User: A tryptophan stands out in this helical site on a DUF309 domain-containing protein from Verrucomicrobiota, the target of a nanobody.

Target: MSKGERISQFVRELEGDEVNPSGDVATHPFYRAFFRCWNEQRYYEAHDVLEQLWLNSDTEDDNFFKGLIQAAGAFVHLQKNFEHPTHAKHSRRLRPAVKLFELAEKNLSRFGPRHHALDVLALVDVLRATREKITDSDLKVNPWSPKTAPKVELSPRKN

Starting binder: QVQLQESGGGLVQAGGSLRLSCAASGGTLSDYAMGWFRQAPGKEREFVAASNGSGSRTYYADSVRGRFTISRDNAKNTVYLEMNSLKPEDTAVYYCAAVDPFSGIGFREEDFEFWGQGTQVTVSS

Backbone model:
């Protein structure tokens, strides 16, 4: 089964189980699945599952979801580079990753410090720190590995 | 950097069919989200169809849904737009476009980074 076929089936299964009685984004199954996939280092699946929610979102959340999608995409590039560091194509993935980090930081920054149960400020700090390690090395060092992969958890509002 | 070249345009009667091709070079098609846009005389360039990077989803403008199909042939490094039941309103220059699949495809001209030169489609009544 190809990557596209596996991702298509994953998304269809979520669509078949889509129930969001509160209407809150924080409880939406696609939104929660994004973070589950992210924490499992399944960044491409995270991107694709949230893309459907993003395309149906109102204008208020458009840039928020776009920023999350771009953040996941940046880590796809880093993961591919990590897995194939000397490959002619994959060795060049650090520049696209930096571009996506910049876009994600810009799009997410206006939603801080928290939005939809996400600590947005903390995520933006992780994205910026990761991007800066790459750019400070003149695009030579990939700071991501399976052992250092950032985790992101949704949390209820603080009391 | 990927380069895109459209072909397959031409003159066709209303109700007819046409298949556009977009060949990619200098990059691998499967590394990109792909889209088709069109621009009629005196109008802004508008979204027609898109295929996301994984190939898991395709998207269509309402005006072409059910009539047009976007597809990929990764072995030929080519994306297609199959156009059926053509109408005079489909007359336009058709452009193939590509972008990093993770940029967030909003189906707007500014969301895409790499563009072909366009191919003319003329649908006579």
């Amino acid at each position: 089964m190809s990557k596209g076929e596996r991702i298509s089936q994953f998304v269809r299964e979520l669509e078949g189980d889509e129930v969001n009685p509160s209407g809150d984004v924080a409880t939406h199954p696609f939104y929660r699945a994004f973070f589950r996939c992210w924490n499992e280092q399944r960044y491409y699946e995270a991107h694709d599952v949230l893309e459907q929610l993003w395309l149906n979102s109102d204008t208020e959340d458009d840039n928020f979801f776009k920023g999350l999608i771009q953040a996941a995409g940046a880590f796809v590039h880093l993961q591919k580079n990590f897995e194939h560091p000397t490959h002619a194509k994959h060795s060049r993935r650090l520049r696209p990753a930096v571009k996506l980090f910049e876009l994600a930081e810009k799009n997410l920054s206006r939603f801080g410090p928290r939005h939809h149960a996400l600590d947005v400020l903390a995520l933006v700090d992780v994205l910026r720190a990761t991007r800066e390690k790459i750019t400070d090395s003149d695009l030579k060092v990939n700071p991501w590995s399976p052992k250092t992969a950032p985790k992101v958890e949704l949390s209820p509002r603080k009391n | 950097q990927v380069q895109l070249q459209e072909s397959g345009g031409g003159l066709v009667q209303a109700g007819g069919s046409l298949r556009l091709s977009c060949a990619a070079s200098g990059g691998t098609l499967s590394d990109y989200a792909m889209g088709w846009f069109r621009q009629a005389p005196g109008k802004e360039r508008e979204f027609v169809a898109a295929s996301n990077g994984s190939g898991s989803r395709t998207y269509y403008a309402d005006s072409v849904r059910g009539r047009f199909t976007i597809s990929r042939d990764n072995a030929k490094n080519t994306v297609y737009l199959e156009m059926n039941s053509l109408k005079p309103e489909d007359t336009a220059v058709y452009y193939c476009a590509a972008v990093d699949p993770f940029s967030g495809i909003g189906f707007r001209e500014e969301d895409f980074e790499f563009w072909g030169q366009g191919t003319q489609v003329t649908v006579s009544s």

How are swaps in the binder judged?

Expert: Each design is compared with the reference, the best binder so far. All structures and outcomes are computed from modelled complexes, not measured. Numbering is sequential along each chain, not by an antibody scheme.

User: Is N52R an upgrade over the starting reference?

Expert: No, it's predicted to be a sideways move. In CDR2, Asn52's hydrogen bond to target Glu51 becomes a salt bridge. However, the pose shifts and binder Asp31 and Ser54 lose contacts, which may cancel the gain.

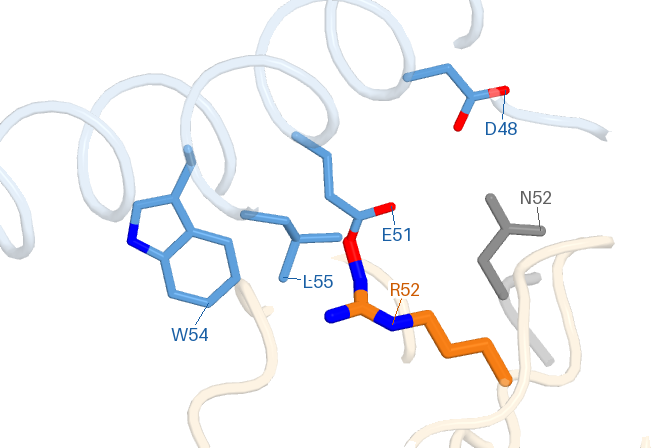
N52R near target Glu51 and Trp54, with the old side chain gray, the new one orange and target residues blue. Only one of the repeated predictions is pictured each time, with dashes for its possible hydrogen bonds; a bond that most other predictions lack is treated as absent in the text.

User: Tell me plainly whether R57Q helps or harms binding.

Expert: Neither, really, as modelled. CDR2's Arg57 pairs with target Glu15 and hydrogen-bonds to target Gln52, whereas glutamine rests against target Lys3 in a shifted pose. The reference stands.

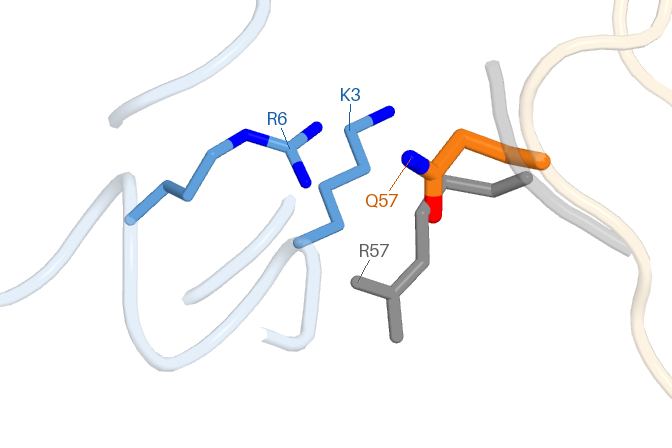
R57Q near target Lys3 and Arg6, with the old binder laid onto the new pose.

User: Is D31Y an improvement or a regression?

Expert: A large predicted regression. Asp31 in CDR1 forms salt bridges with target Lys89 and Arg93, and with tyrosine the binder has no reliable placement. This basic patch probably suits a compact, negative side chain.

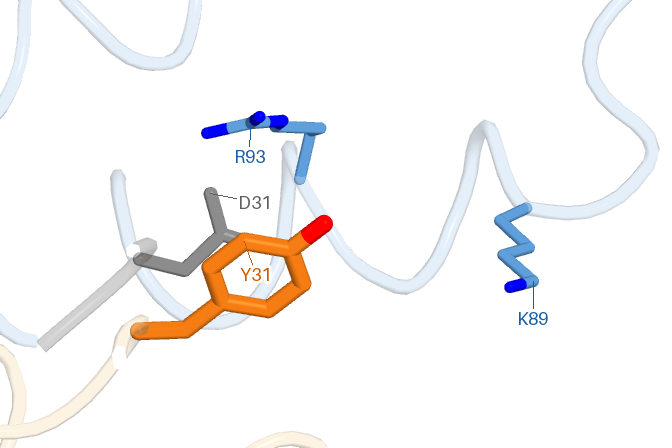
D31Y beside target Lys89 and Arg93.

User: Is S56V worse at binding than the reference?

Expert: Yes, it's predicted to be worse. CDR2's Ser56 lies against target Ser8 and hydrogen-bonds to target Asp48. Valine lacks the hydroxyl for that bond and keeps no lasting contact, while binder Ser54 loses its backbone hydrogen bond with target Tyr44.

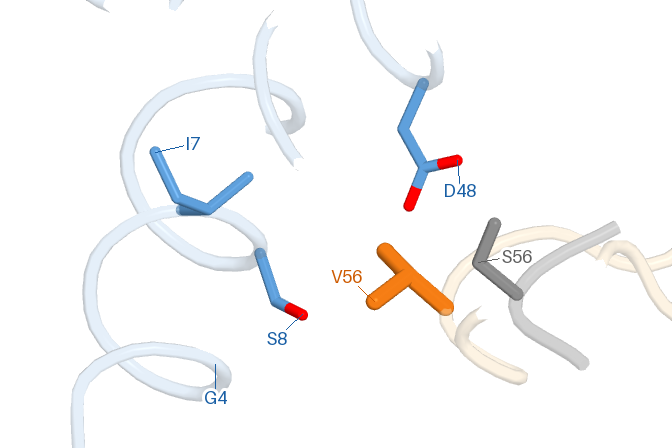
S56V beside target Ser8 and Asp48.

User: For G104S, which way does binding move?

Expert: Downward: predicted binding deteriorates. Gly104 in CDR3 grazes target Trp54 and Lys66, and serine finds no stable partner. Binder Ile105 gains contact with that tryptophan, but binder Ser103 loses its backbone hydrogen bond with target Gln70, suggesting the loop rearranges.

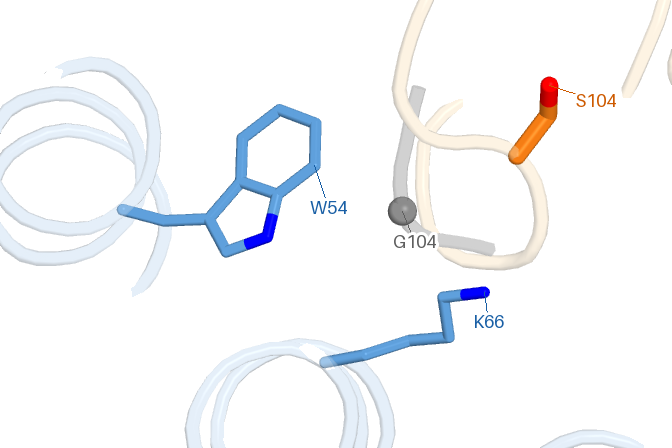
G104S beside target Trp54 and Lys66.

User: Would G104E disrupt binding?

Expert: Yes, severely, in the prediction. Glycine's light contact gives way to a complex that cannot be modelled with confidence. Together with serine's result, this suggests the position needs glycine's small size or backbone freedom.

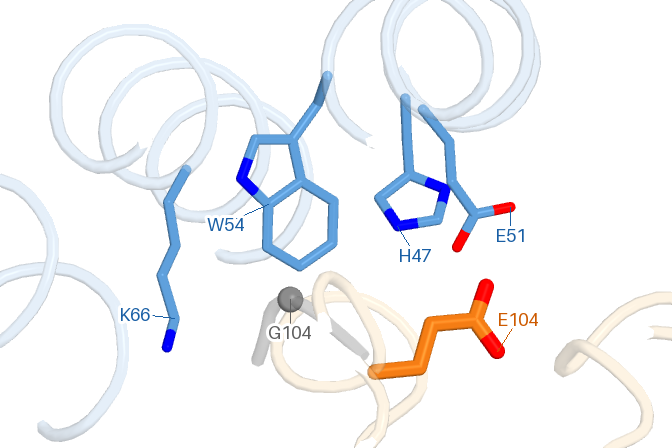
G104E laid onto the reference pose, near target Glu51, Trp54 and Lys66.

User: Is F102N an upgrade?

Expert: No, it's a steep predicted downgrade. CDR3's Phe102 nestles among target Tyr44, His47, Gly73, Val76 and Leu100. Asparagine yields no dependable pose, probably because a small polar amide cannot fill that pocket.

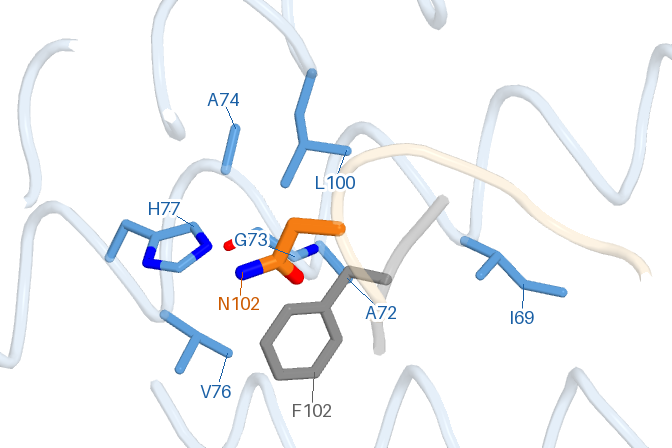
F102N laid onto the reference pose, near target Gly73, Val76 and Leu100.

User: Does F102W help or harm?

Expert: It helps predicted binding, and this design becomes the reference. Tryptophan keeps target Tyr44, His47, Gly73 and Val76 as neighbours and exchanges Leu100 for His77. The pose shifts, adding hydrogen bonds from binder Ser103 and Ile105 to target Gln70 and Glu51 respectively, and a salt bridge from binder Arg108 to target Asp62. Binder Asp31 and Asn52 lose contacts. The gain may come from the ring's fit, the new pose or both.

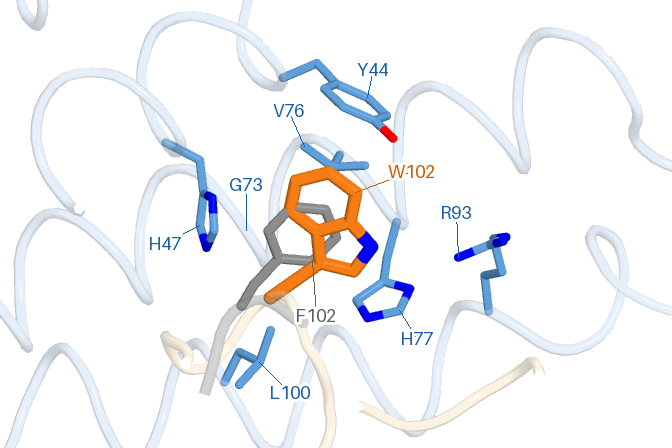
F102W among target Tyr44, His47, Val76 and His77.

User: Is D31E an improvement or a regression over this reference?

Expert: A large regression, as computed. Binder Asp31 still pairs with target Lys89 in the reference, but glutamate leaves the pose uncertain. The charge is unchanged, so side-chain length appears to matter here.

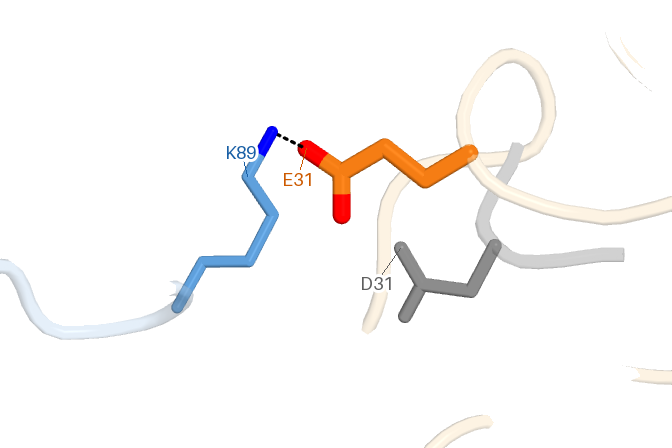
D31E beside target Lys89.

User: Is the F114E design worse at binding?

Expert: No, they're comparable in the predictions, and the swap isn't kept. CDR3's Phe114 only brushes target Lys99. Glutamate makes no lasting contact, so a nearby opposite charge doesn't guarantee a salt bridge.

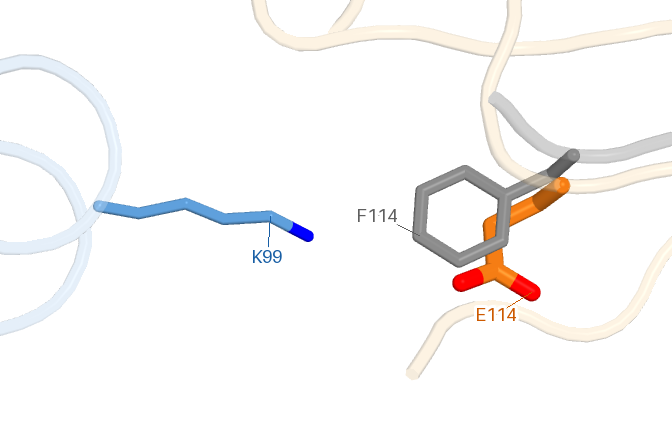
F114E beside target Lys99.

User: For R57D, what is the direction of any change?

Expert: Upward: predicted binding improves, making R57D+F102W the reference. In the tryptophan design, binder Arg57 touches target Lys3 and pairs with target Asp48, but sits close to the positive target Arg6. Aspartate turns that likely repulsion into a salt bridge. This apparently outweighs losing arginine's contacts, a hydrogen bond from binder Ser103, and binder Phe107's contact with target Leu55.

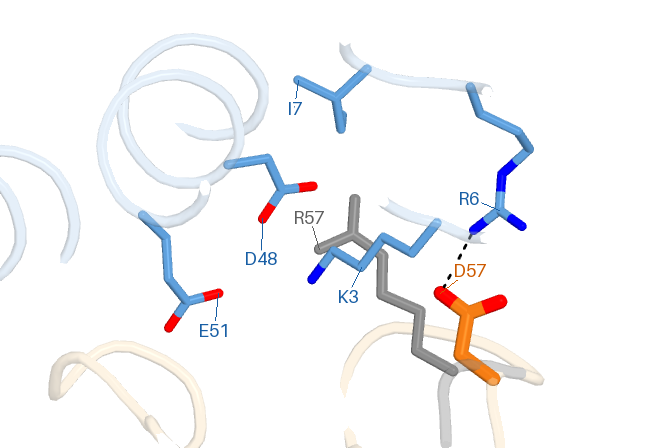
R57D near target Lys3, Arg6 and Asp48.

User: Would S103T disrupt binding?

Expert: Yes, modelled binding is badly disrupted. Threonine keeps this CDR3 serine's backbone hydrogen bond with target Gln70 and even adds contact with target Leu100. The contacts don't explain the drop.

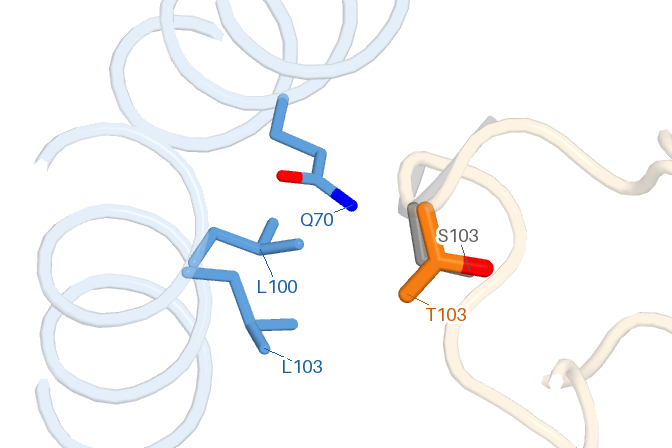
S103T beside target Gln70 and Leu100.

User: Is R108S an upgrade?

Expert: No, it's a major predicted downgrade. CDR3's Arg108 lies near target Lys66, a like charge, yet serine leaves no convincing pose. That contact doesn't account for the loss, though the arginine's pairing with target Asp62 in the F102W design hints at a useful role.

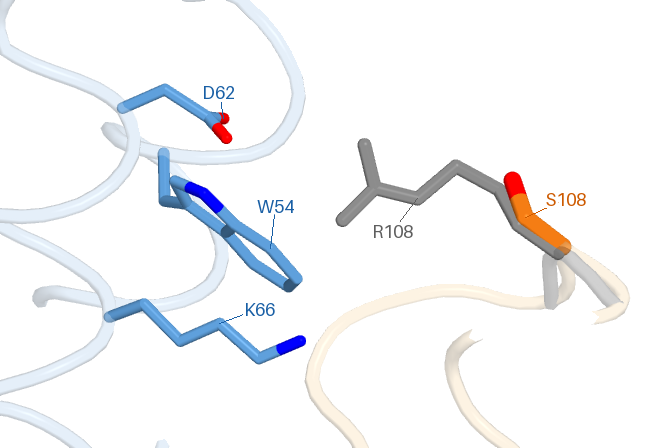
R108S laid onto the reference pose, near target Asp62 and Lys66.

User: Tell me plainly whether I105L helps or harms.

Expert: It greatly harms predicted binding. CDR3's Ile105 has a backbone hydrogen bond with target Glu51, while leucine instead leans against target Lys66 and Gln70. Moving the side chain's branch point may reshape the loop enough to break that bond.

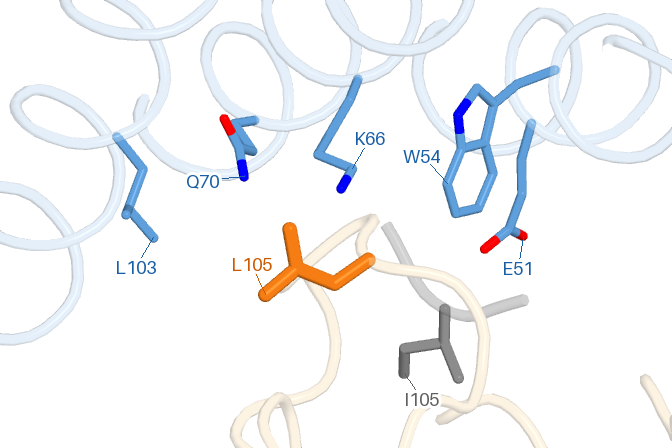
I105L near target Glu51, Lys66 and Gln70.

User: Is Y59G an improvement or a regression?

Expert: A predicted regression. CDR2's Tyr59 only skims target Lys3 in the reference, and glycine holds no contact. So small a loss explains little; perhaps the tyrosine supports the binder's own structure.

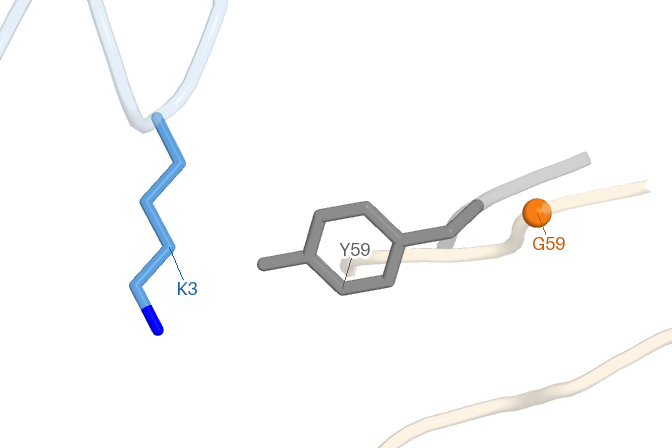
Y59G near target Lys3.

User: Is G106S worse than the reference?

Expert: Yes, it's expected to bind far worse. Gly106 in CDR3 lightly meets target Trp54 and Leu55, and serine leaves the binder without a trustworthy placement. The loop may need a bend here that glycine adopts most easily.

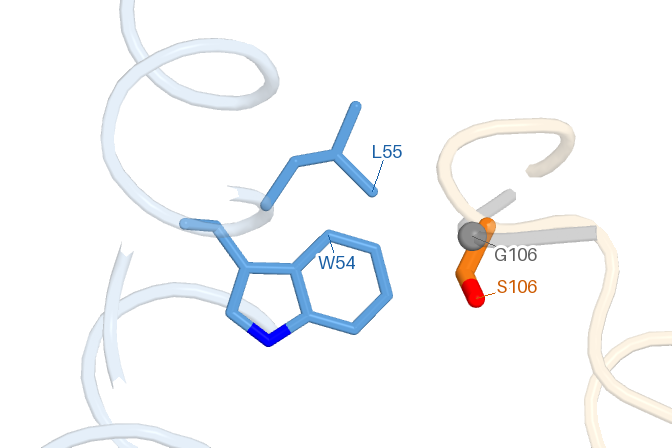
G106S laid onto the reference pose, beside target Trp54 and Leu55.

User: For W102Y, which way does binding move?

Expert: Upward: computed binding improves, and this design becomes the reference. Like tryptophan, tyrosine contacts target Tyr44, His47, Gly73, Val76 and His77, while binder Asp100 newly rests against target Leu100. A smaller ring with a polar tip may suit this partly polar pocket, though its unchanged partners leave the reason open.

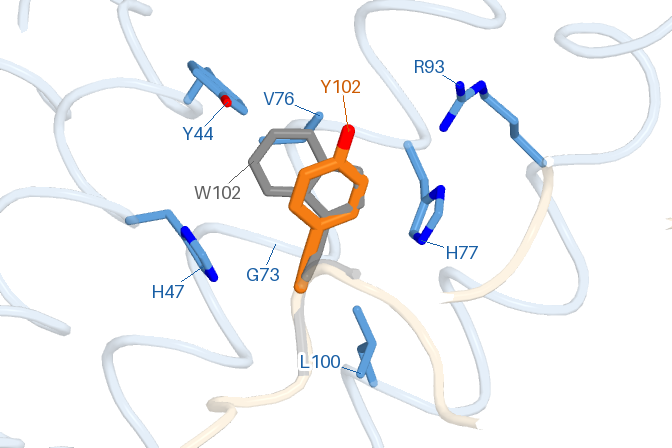
W102Y among target Tyr44, His47, Val76, His77 and Leu100.

User: Which design is best overall?

Expert: The one carrying R57D+F102Y relative to the start. It is predicted to bind far better than the starting binder, with a confidently modelled interface.

Its sequence: QVQLQESGGGLVQAGGSLRLSCAASGGTLSDYAMGWFRQAPGKEREFVAASNGSGSDTYYADSVRGRFTISRDNAKNTVYLEMNSLKPEDTAVYYCAAVDPYSGIGFREEDFEFWGQGTQVTVSS

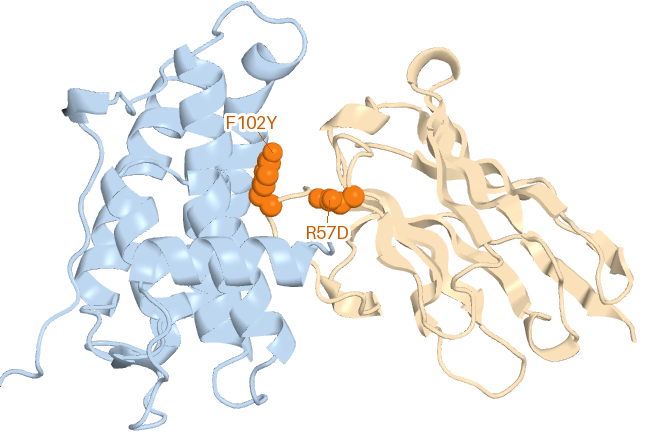
The final complex, with the target pale blue, the binder pale orange and the R57D+F102Y side chains as orange spheres.

User: What does this target want from a binder?

Expert: The predictions favor an aromatic ring at binder position 102, in the pocket of target Tyr44, His47, Gly73, Val76 and His77. Tyrosine leads, followed by tryptophan and then phenylalanine. They also favor aspartate at binder position 57, facing target Arg6.

Other binder acids meet the target's positive charges in the final model: Asp31 pairs with target Arg92, Asp111 with target Lys66, and Glu113 with target Lys99. Binder Arg108 supplies the reverse pairing, with target Asp62. Hydrogen bonds link binder Asp100, Ser103 and Ile105 to target His77, Gln70 and Glu51 respectively.

On the binder, the predictions argue against a small polar residue at 102, side chains in place of Gly104 or Gly106, valine at 56, tyrosine at 31, and trimming Tyr59 or Arg108. Even conservative swaps call for caution, since D31E, S103T and I105L each sharply reduce predicted binding.